User: What is the target, and where does the binder sit?

Reply: It is an SprT-like domain-containing protein from an unclassified Ascovirus, possibly just one domain of it. The site spans several helices, a short strand and neighbouring loops. All structures and outcomes here are computational predictions, judged at the interface, and none is measured.

User: The target sequence is: MELNLNFVKSLLAHDDEKSGQFNFRGVRKLFAESLYNYFNEAVFANKLPTVKIVWKKSLSVTAGYLDTVNSLVVLSSSVIISPSRLVETLAHEMCHVAVHYIDRRKKENHGKNWRRWTRKVTKFVPLLRITTTHDYKLQHKHVYVCSKCNYEKLLMKRMCAKKTRRICKCNGIYVKRK

The starting 67-residue minibinder is: MEGNRGLSDEEDREYFKRNVKRAYGFTDEQAEELADLETAEERVRFVDSHPEAQEEYEKGLEEFLKE

Backbone model:
């Protein structure tokens, strides 16, 4: 699919509040591949390698990451529920692809080279916000709170009713928040 | 990209404001207003309501493409 700046702007305007009004799940693979090629050409001079973009439901908090061993960009189907989240997350991960494959730097995370690439992307798409972490509202049906440390665990499924199966690593017990 | 850890937003907000000032020619006050908007749709509409911002963006993009 060929893209342009107006289409990218329209994706950014389709945020979380509009996600249920659009068949994002049916088109997200095409959008992700098209966005990768578009940004690669427009920002990275086509110097980024072909990568496989895979979707992983088990990532309930992490939006995405780069697997350099297998040349994968892994995206969370649980976190990326809207076109705006896709554009933001993919751009973030493509800056890591650039640091690894163009700059040849390891263990930089969100360092100087990564930030330089984010500036190039946002010069091209100024309304695109590329951040080191996300503050997305996450999908969950159940919230459990540790009785000792108050750590919150957000789950799609209920925890086991047996206390021995709900032990926090601090040795407190997770209790369902009403 | 990892999930929220609470207090990381201040640097990202300042970065965003600096970027939109550079790209659109916004004042400090306009960049603050833009950064305070809750949705991307609102931010798109804000920029669209300032036709001089489009001119500044196109001028900067032309320079970017020369590099």
């Amino acid at each position: 699919m060929e893209l342009n700046l107006n289409f990218v702007k329209s994706l950014l305007a389709h945020d979380d509040e509009k996600s249920g009004q659009f068949n994002f799940r049916g088109v997200r693979k095409l959008f992700a591949e098209s966005l990768y090629n578009y940004f690669n050409e427009a920002v990275f001079a086509n110097k980024l390698p072909t990568v496989k973009i895979v979707w992983k439901k088990s990532l309930s908090v992490t939006a995405g990451y780069l697997d350099t061993v297998n040349s994968l960009v892994v995206l969370s189907s649980s976190v990326i529920i809207s076109p705006s989240r896709l554009v933001e997350t993919l751009a973030h991960e493509m800056c890591h692809v650039a640091v690894h494959y163009i700059d040849r730097r390891k263990k930089e995370n969100h360092g100087k080279n990564w930030r330089r690439w984010t500036r190039k992307v946002t010069k091209f798409v100024p309304l695109l916000r590329i951040t080191t972490t996300h503050d997305y509202k996450l999908q969950h049906k159940h919230v459990y709170v540790c009785s000792k440390c108050n750590y919150e665990k957000l789950l799609m499924k209920r925890m086991c009713a047996k206390k021995t199966r709900r032990i926090c690593k601090c040795n407190g017990i997770y209790v369902k928040r009403k | 990209m990892e999930g929220n850890r609470g207090l990381s937003d201040e640097e990202d907000r300042e970065y965003f404001k600096r970027n939109v000032k550079r790209a659109y020619g916004f004042t400090d006050e306009q960049a603050e207003e833009l950064a305070d908007l809750e949705t991307a749709e609102e931010r798109v509409r804000f920029v669209d309501s300032h036709p001089e911002a489009q001119e500044e963006y196109e001028k900067g993009l032309e320079e970017f493409l020369k590099e």

Each step changes the parent, the best design so far. What does L34R do?

Reply: Binder Leu34, in helix 2, rests against target Leu127. The variant is predicted to bind far worse, so the parent stays. No reliable pose emerges, but a charge probably suits this hydrophobic spot poorly.

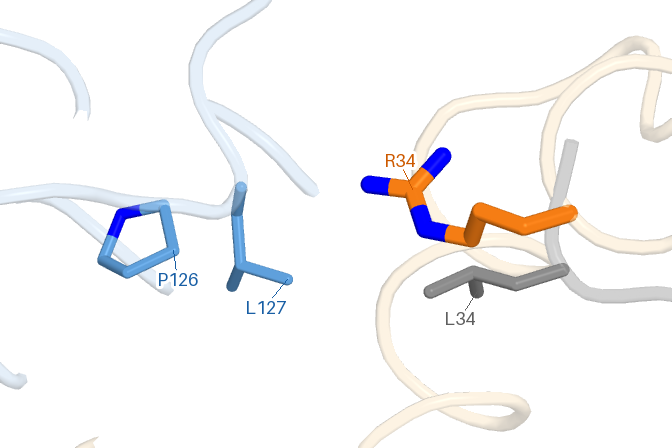
L34R beside target Pro126 and Leu127, with the old side chain gray, the new one orange and target residues blue. These views use one predicted model apiece and draw its polar contacts as dashes; the description keeps to bonds found in a majority of the models.

User: What about A23M with E41R?

Reply: Binder Ala23, in helix 1, touches target Pro126, while Glu41, in helix 3, contacts target Ala13 and pairs with Lys18. Together the substitutions are predicted to bind better, giving a new parent. Met23 still meets Pro126, and Arg41 forms a salt bridge with target Asp15. That pairing may help, though neither substitution is tested alone.

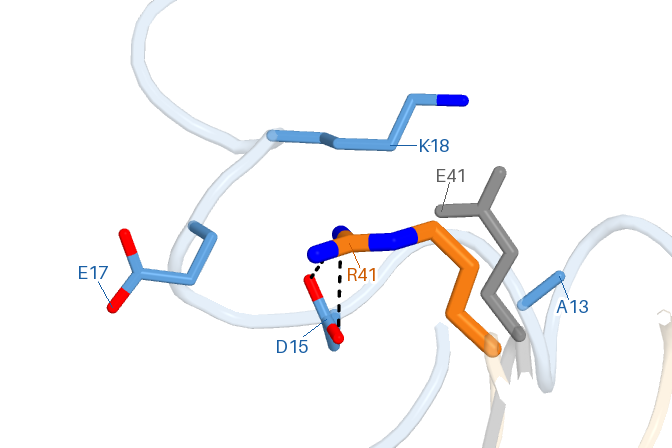
E41R with target Ala13, Asp15, Glu17 and Lys18.

User: And A40S?

Reply: Binder Ala40, at the start of helix 3, lies against target Leu12. Predicted binding is far better, and this becomes the parent. Ser40 hydrogen-bonds to the Leu12 backbone, so the likely benefit is an added polar anchor with little extra bulk.

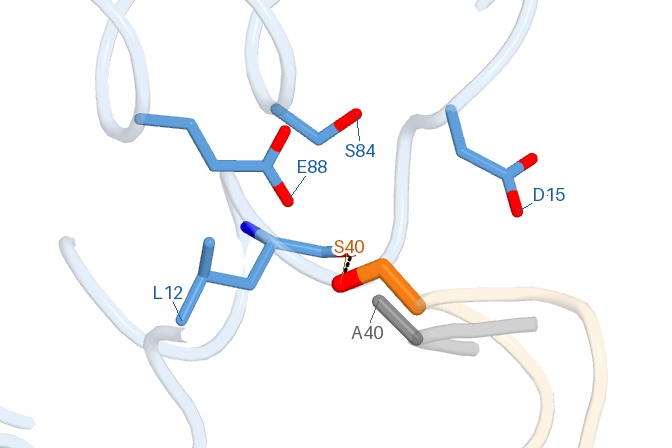
A40S with target Leu12, Asp15, Ser84 and Glu88.

User: How does R43Y fare?

Reply: Binder Arg43, in helix 3, leans on target Arg129 despite their like charges. With tyrosine, the design is predicted to bind far worse and is dropped. Tyr43 contacts target Leu127 and Arg129, but binder Ser40 trades its Leu12 backbone bond for one to target Glu88. That disturbance may outweigh any relief from repulsion.

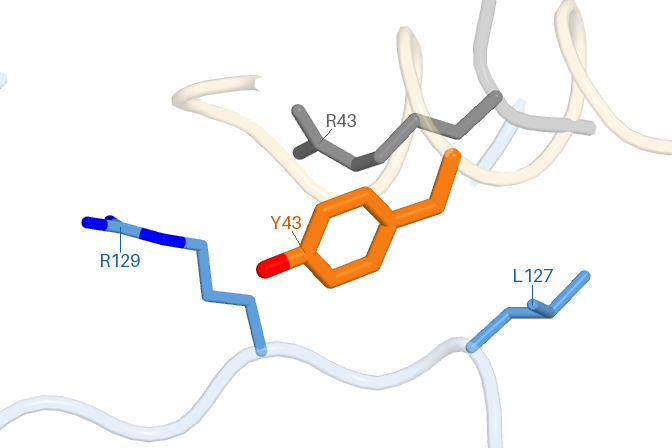
R43Y with target Leu127 and Arg129.

User: What happens with N4S, R13Q and A35W?

Reply: Binder Asn4, in the N-terminal loop, touches target Thr133 and bonds backbone to backbone with His134. Binder Arg13 and Ala35 only graze target Arg129. The trio is predicted to bind far worse and is discarded. Without a trustworthy pose, the contacts cannot show which substitution is responsible.

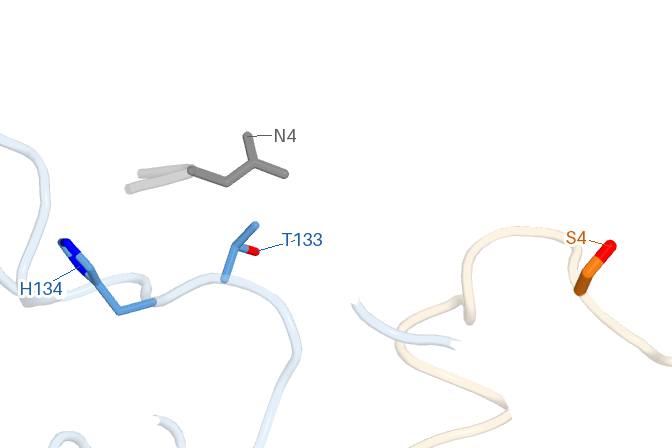
N4S, laid onto the parent's pose, with target Thr133 and His134.

User: What does D9N do?

Reply: Binder Asp9, in helix 1, brushes target Arg115. The prediction is better binding, so Asn9 is carried forward. It only skims target Thr132, but binder Glu11 gains a salt bridge with Arg115, and binder Glu2 meets target Thr62. The benefit may therefore be indirect.

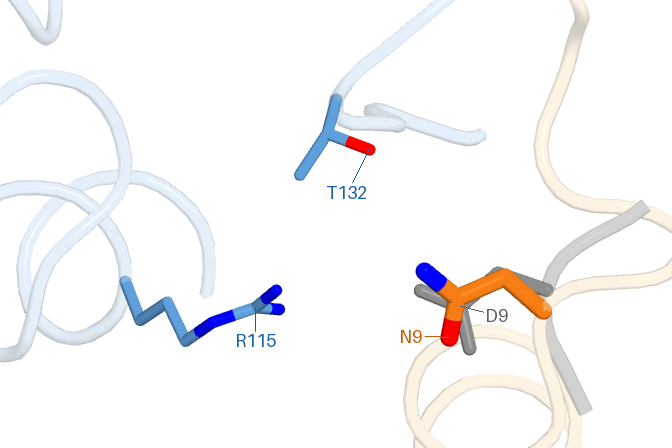
D9N with target Arg115 and Thr132.

User: And N4M, G6S and D12A together?

Reply: Binder Asn4 has its backbone bond to target His134, Gly6 makes no lasting contact, and Asp12 pairs with target Arg115 and touches Thr131. This combination is predicted to bind worse, leaving the parent in place. The His134 bond and the salt bridge vanish, the pose shifts, and binder Met1 loses target Ala63 and Gly64. A loosened N-terminus is a plausible cause, but no single substitution can be blamed.

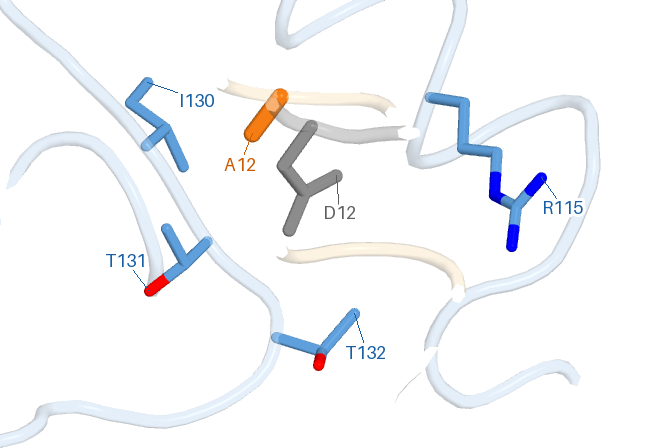
D12A with target Arg115, Ile130, Thr131 and Thr132.

User: What about E11K?

Reply: Binder Glu11, in helix 1, lies along target Arg115 and forms a salt bridge with it. Predicted binding is about the same, and the parent is kept. Lys11 still touches Arg115, now with a like charge, which suggests that this bridge contributes little.

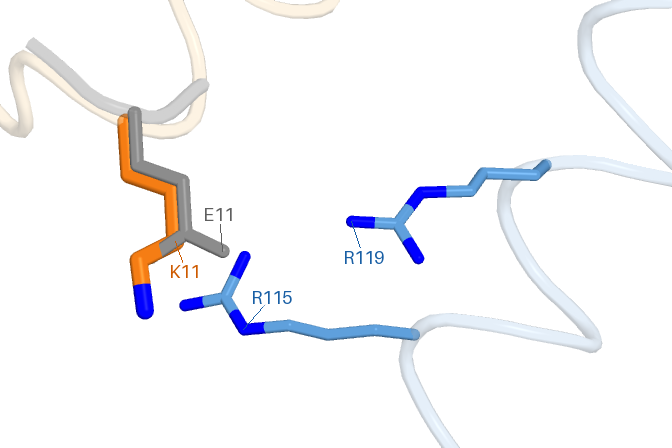
E11K with target Arg115 and Arg119.

User: How about R41H?

Reply: Binder Arg41 pairs with target Asp15 and Asp16 and hydrogen-bonds to Ala13, Asp15 and Ser19. The variant is predicted to bind about as well, so arginine stays. His41 hydrogen-bonds to Asp15 and touches target Ala13, Glu17 and Lys18. A close polar fit can apparently replace the salt bridges.

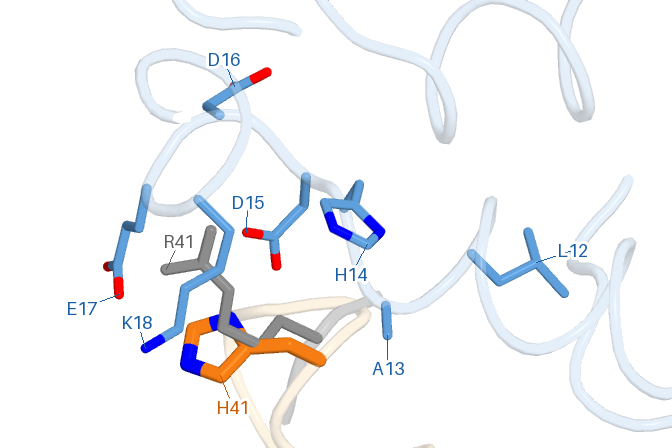
R41H with target Ala13, Asp15, Asp16, Glu17 and Lys18.

User: What comes of M23W, V44F and Q54E?

Reply: Binder Met23 touches target Pro126, Val44 nestles among target Lys9, Leu12, Ala13 and Leu127, and Gln54 grazes Lys9. Far worse binding is predicted, and the set is dropped. All keep their partners and Trp23 adds target Lys123, but hydrogen bonds break between binder Tyr15 and target Thr122, and between binder Thr39 and target Asp15. The larger rings may crowd the interface, though their effects are not separated.

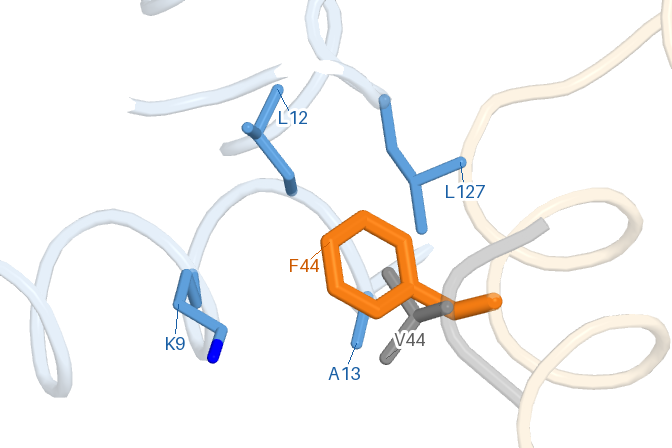
V44F with target Lys9, Leu12, Ala13 and Leu127.

User: And G6W?

Reply: Binder Gly6, in the N-terminal loop, has no persistent target partner. Tryptophan here is predicted to bind worse, so glycine remains. Trp6 reaches target Thr131, but binder Glu2 loses target Thr62, and Asn4 loses its bond to target His134. The loop may need a small or flexible residue to lie in place.

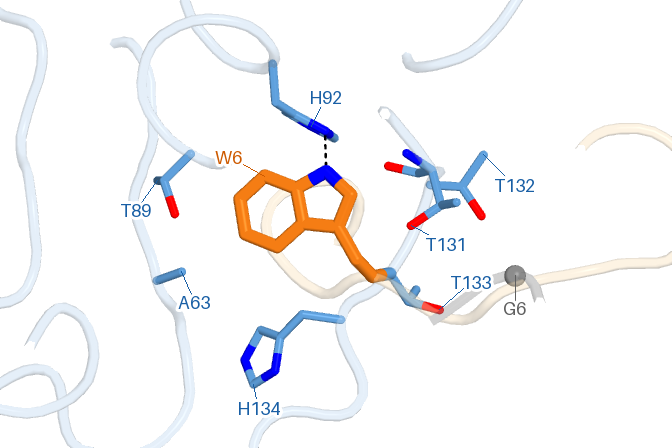
G6W, with the old binder laid onto the new pose, near target Thr131, Thr132, Thr133 and His134.

User: What does M1S do?

Reply: Binder Met1 sits among target Ala63, Thr89, His92, Thr133, His134 and Tyr136, its backbone bonding to Ala63, Gly64 and Glu93. The serine variant is predicted to bind worse and is set aside. Ser1 holds no stable contact, the pose moves, and binder Glu2 lets go of target Thr62 and His134. Methionine's long hydrophobic side chain probably seats the whole terminus.

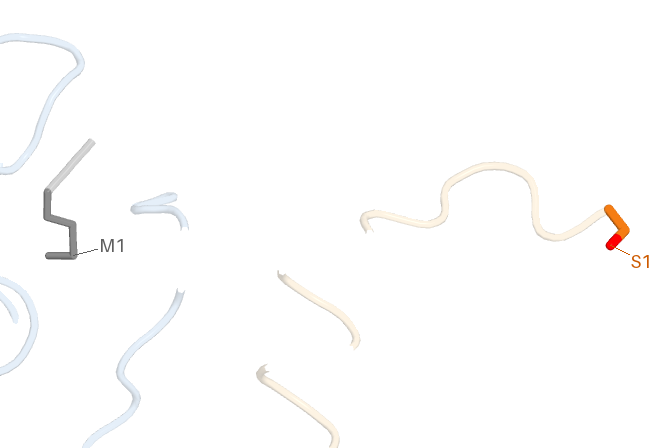
M1S, with the old binder laid onto the new pose and no target residue near enough to draw.

User: How does F64E turn out?

Reply: Binder Phe64, in helix 4, rests against target Lys123 and Phe124. Predicted binding gets worse, and the parent stands. Glu64 forms a salt bridge with Lys123 but loses Phe124, suggesting that nonpolar packing is worth more here than a charge pair.

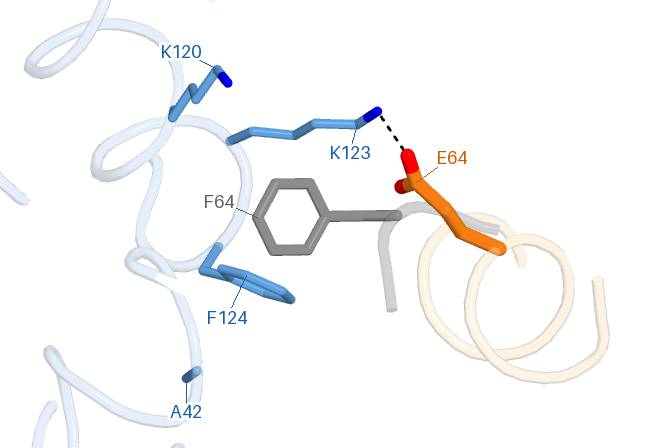
F64E with target Ala42, Lys120, Lys123 and Phe124.

User: What about M23A, G60S and L65R?

Reply: Binder Met23 touches target Pro126, while Gly60 and Leu65, in helix 4, have no regular contacts. The result is predicted to bind better and becomes the parent. The restored Ala23 still meets Pro126, Ser60 stays clear, and Arg65 brushes target Leu5 and Phe124. Elsewhere, binder Tyr15 gains a bond to the target Arg119 backbone, and Phe64 reaches target Val43. The helices may settle more favorably, but no substitution can take individual credit.

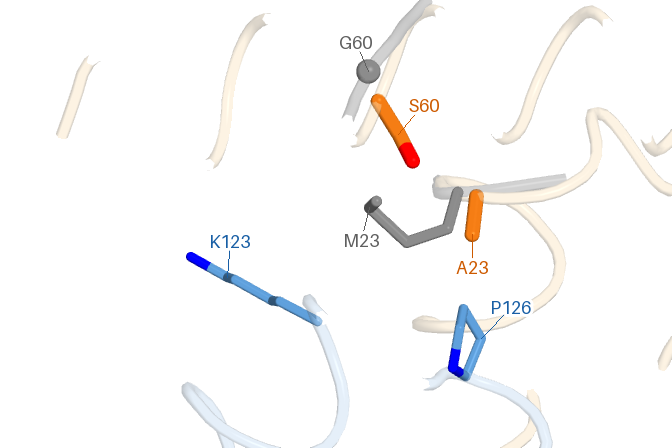
M23A and G60S with target Lys123 and Pro126.

User: And R13L, Y15E and S40D?

Reply: Binder Arg13 grazes target Arg129, Tyr15 lies along target Arg119 and bonds to its backbone and to Thr122, and Ser40 bonds to the target Leu12 backbone. These substitutions are predicted to bind worse and are not kept. Leu13 makes no lasting contact, Glu15 swaps tyrosine's contacts for a salt bridge with Arg119, and Asp40 loses the Leu12 bond while nearing the like charge of target Glu88. Either loss could explain the decline.

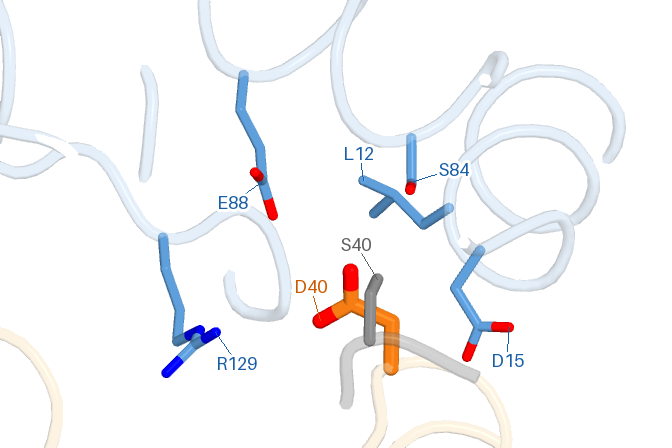
S40D with target Leu12, Asp15, Ser84, Glu88 and Arg129.

User: Which design is best overall?

Reply: The current parent, carrying D9N, A40S, E41R, G60S and L65R. It has a confidently modelled interface and is predicted to bind far better than the start.

Its sequence is: MEGNRGLSNEEDREYFKRNVKRAYGFTDEQAEELADLETSRERVRFVDSHPEAQEEYEKSLEEFRKE

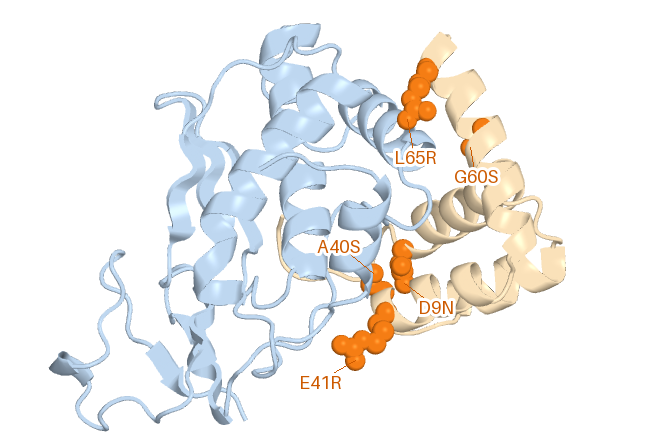
The final complex, with the target pale blue, the binder pale orange and side chains that differ from the start as orange spheres.

User: What does this target want from a binder?

Reply: The predictions favor methionine at binder position 1, seated by target His92 and His134, followed by a loop that keeps Gly6 and its backbone bonds to His134. They favor serine at 40 to bond with the target Leu12 backbone, arginine or histidine at 41 facing target Asp15, and asparagine over aspartate at 9. Nonpolar residues suit the patch around target Phe124, Pro126 and Leu127, notably binder Leu34 and Phe64. Binder Tyr15 and Val44 also carry contacts, though both are changed only in combinations.

The predictions argue against charge at binder positions 34 and 64, tyrosine at 43 and tryptophan at 6. Less certainly, they disfavor large rings at 23 and 44, and acids at 15 and 40. A new salt bridge is no guarantee of better predicted binding when it costs packing or backbone hydrogen bonds.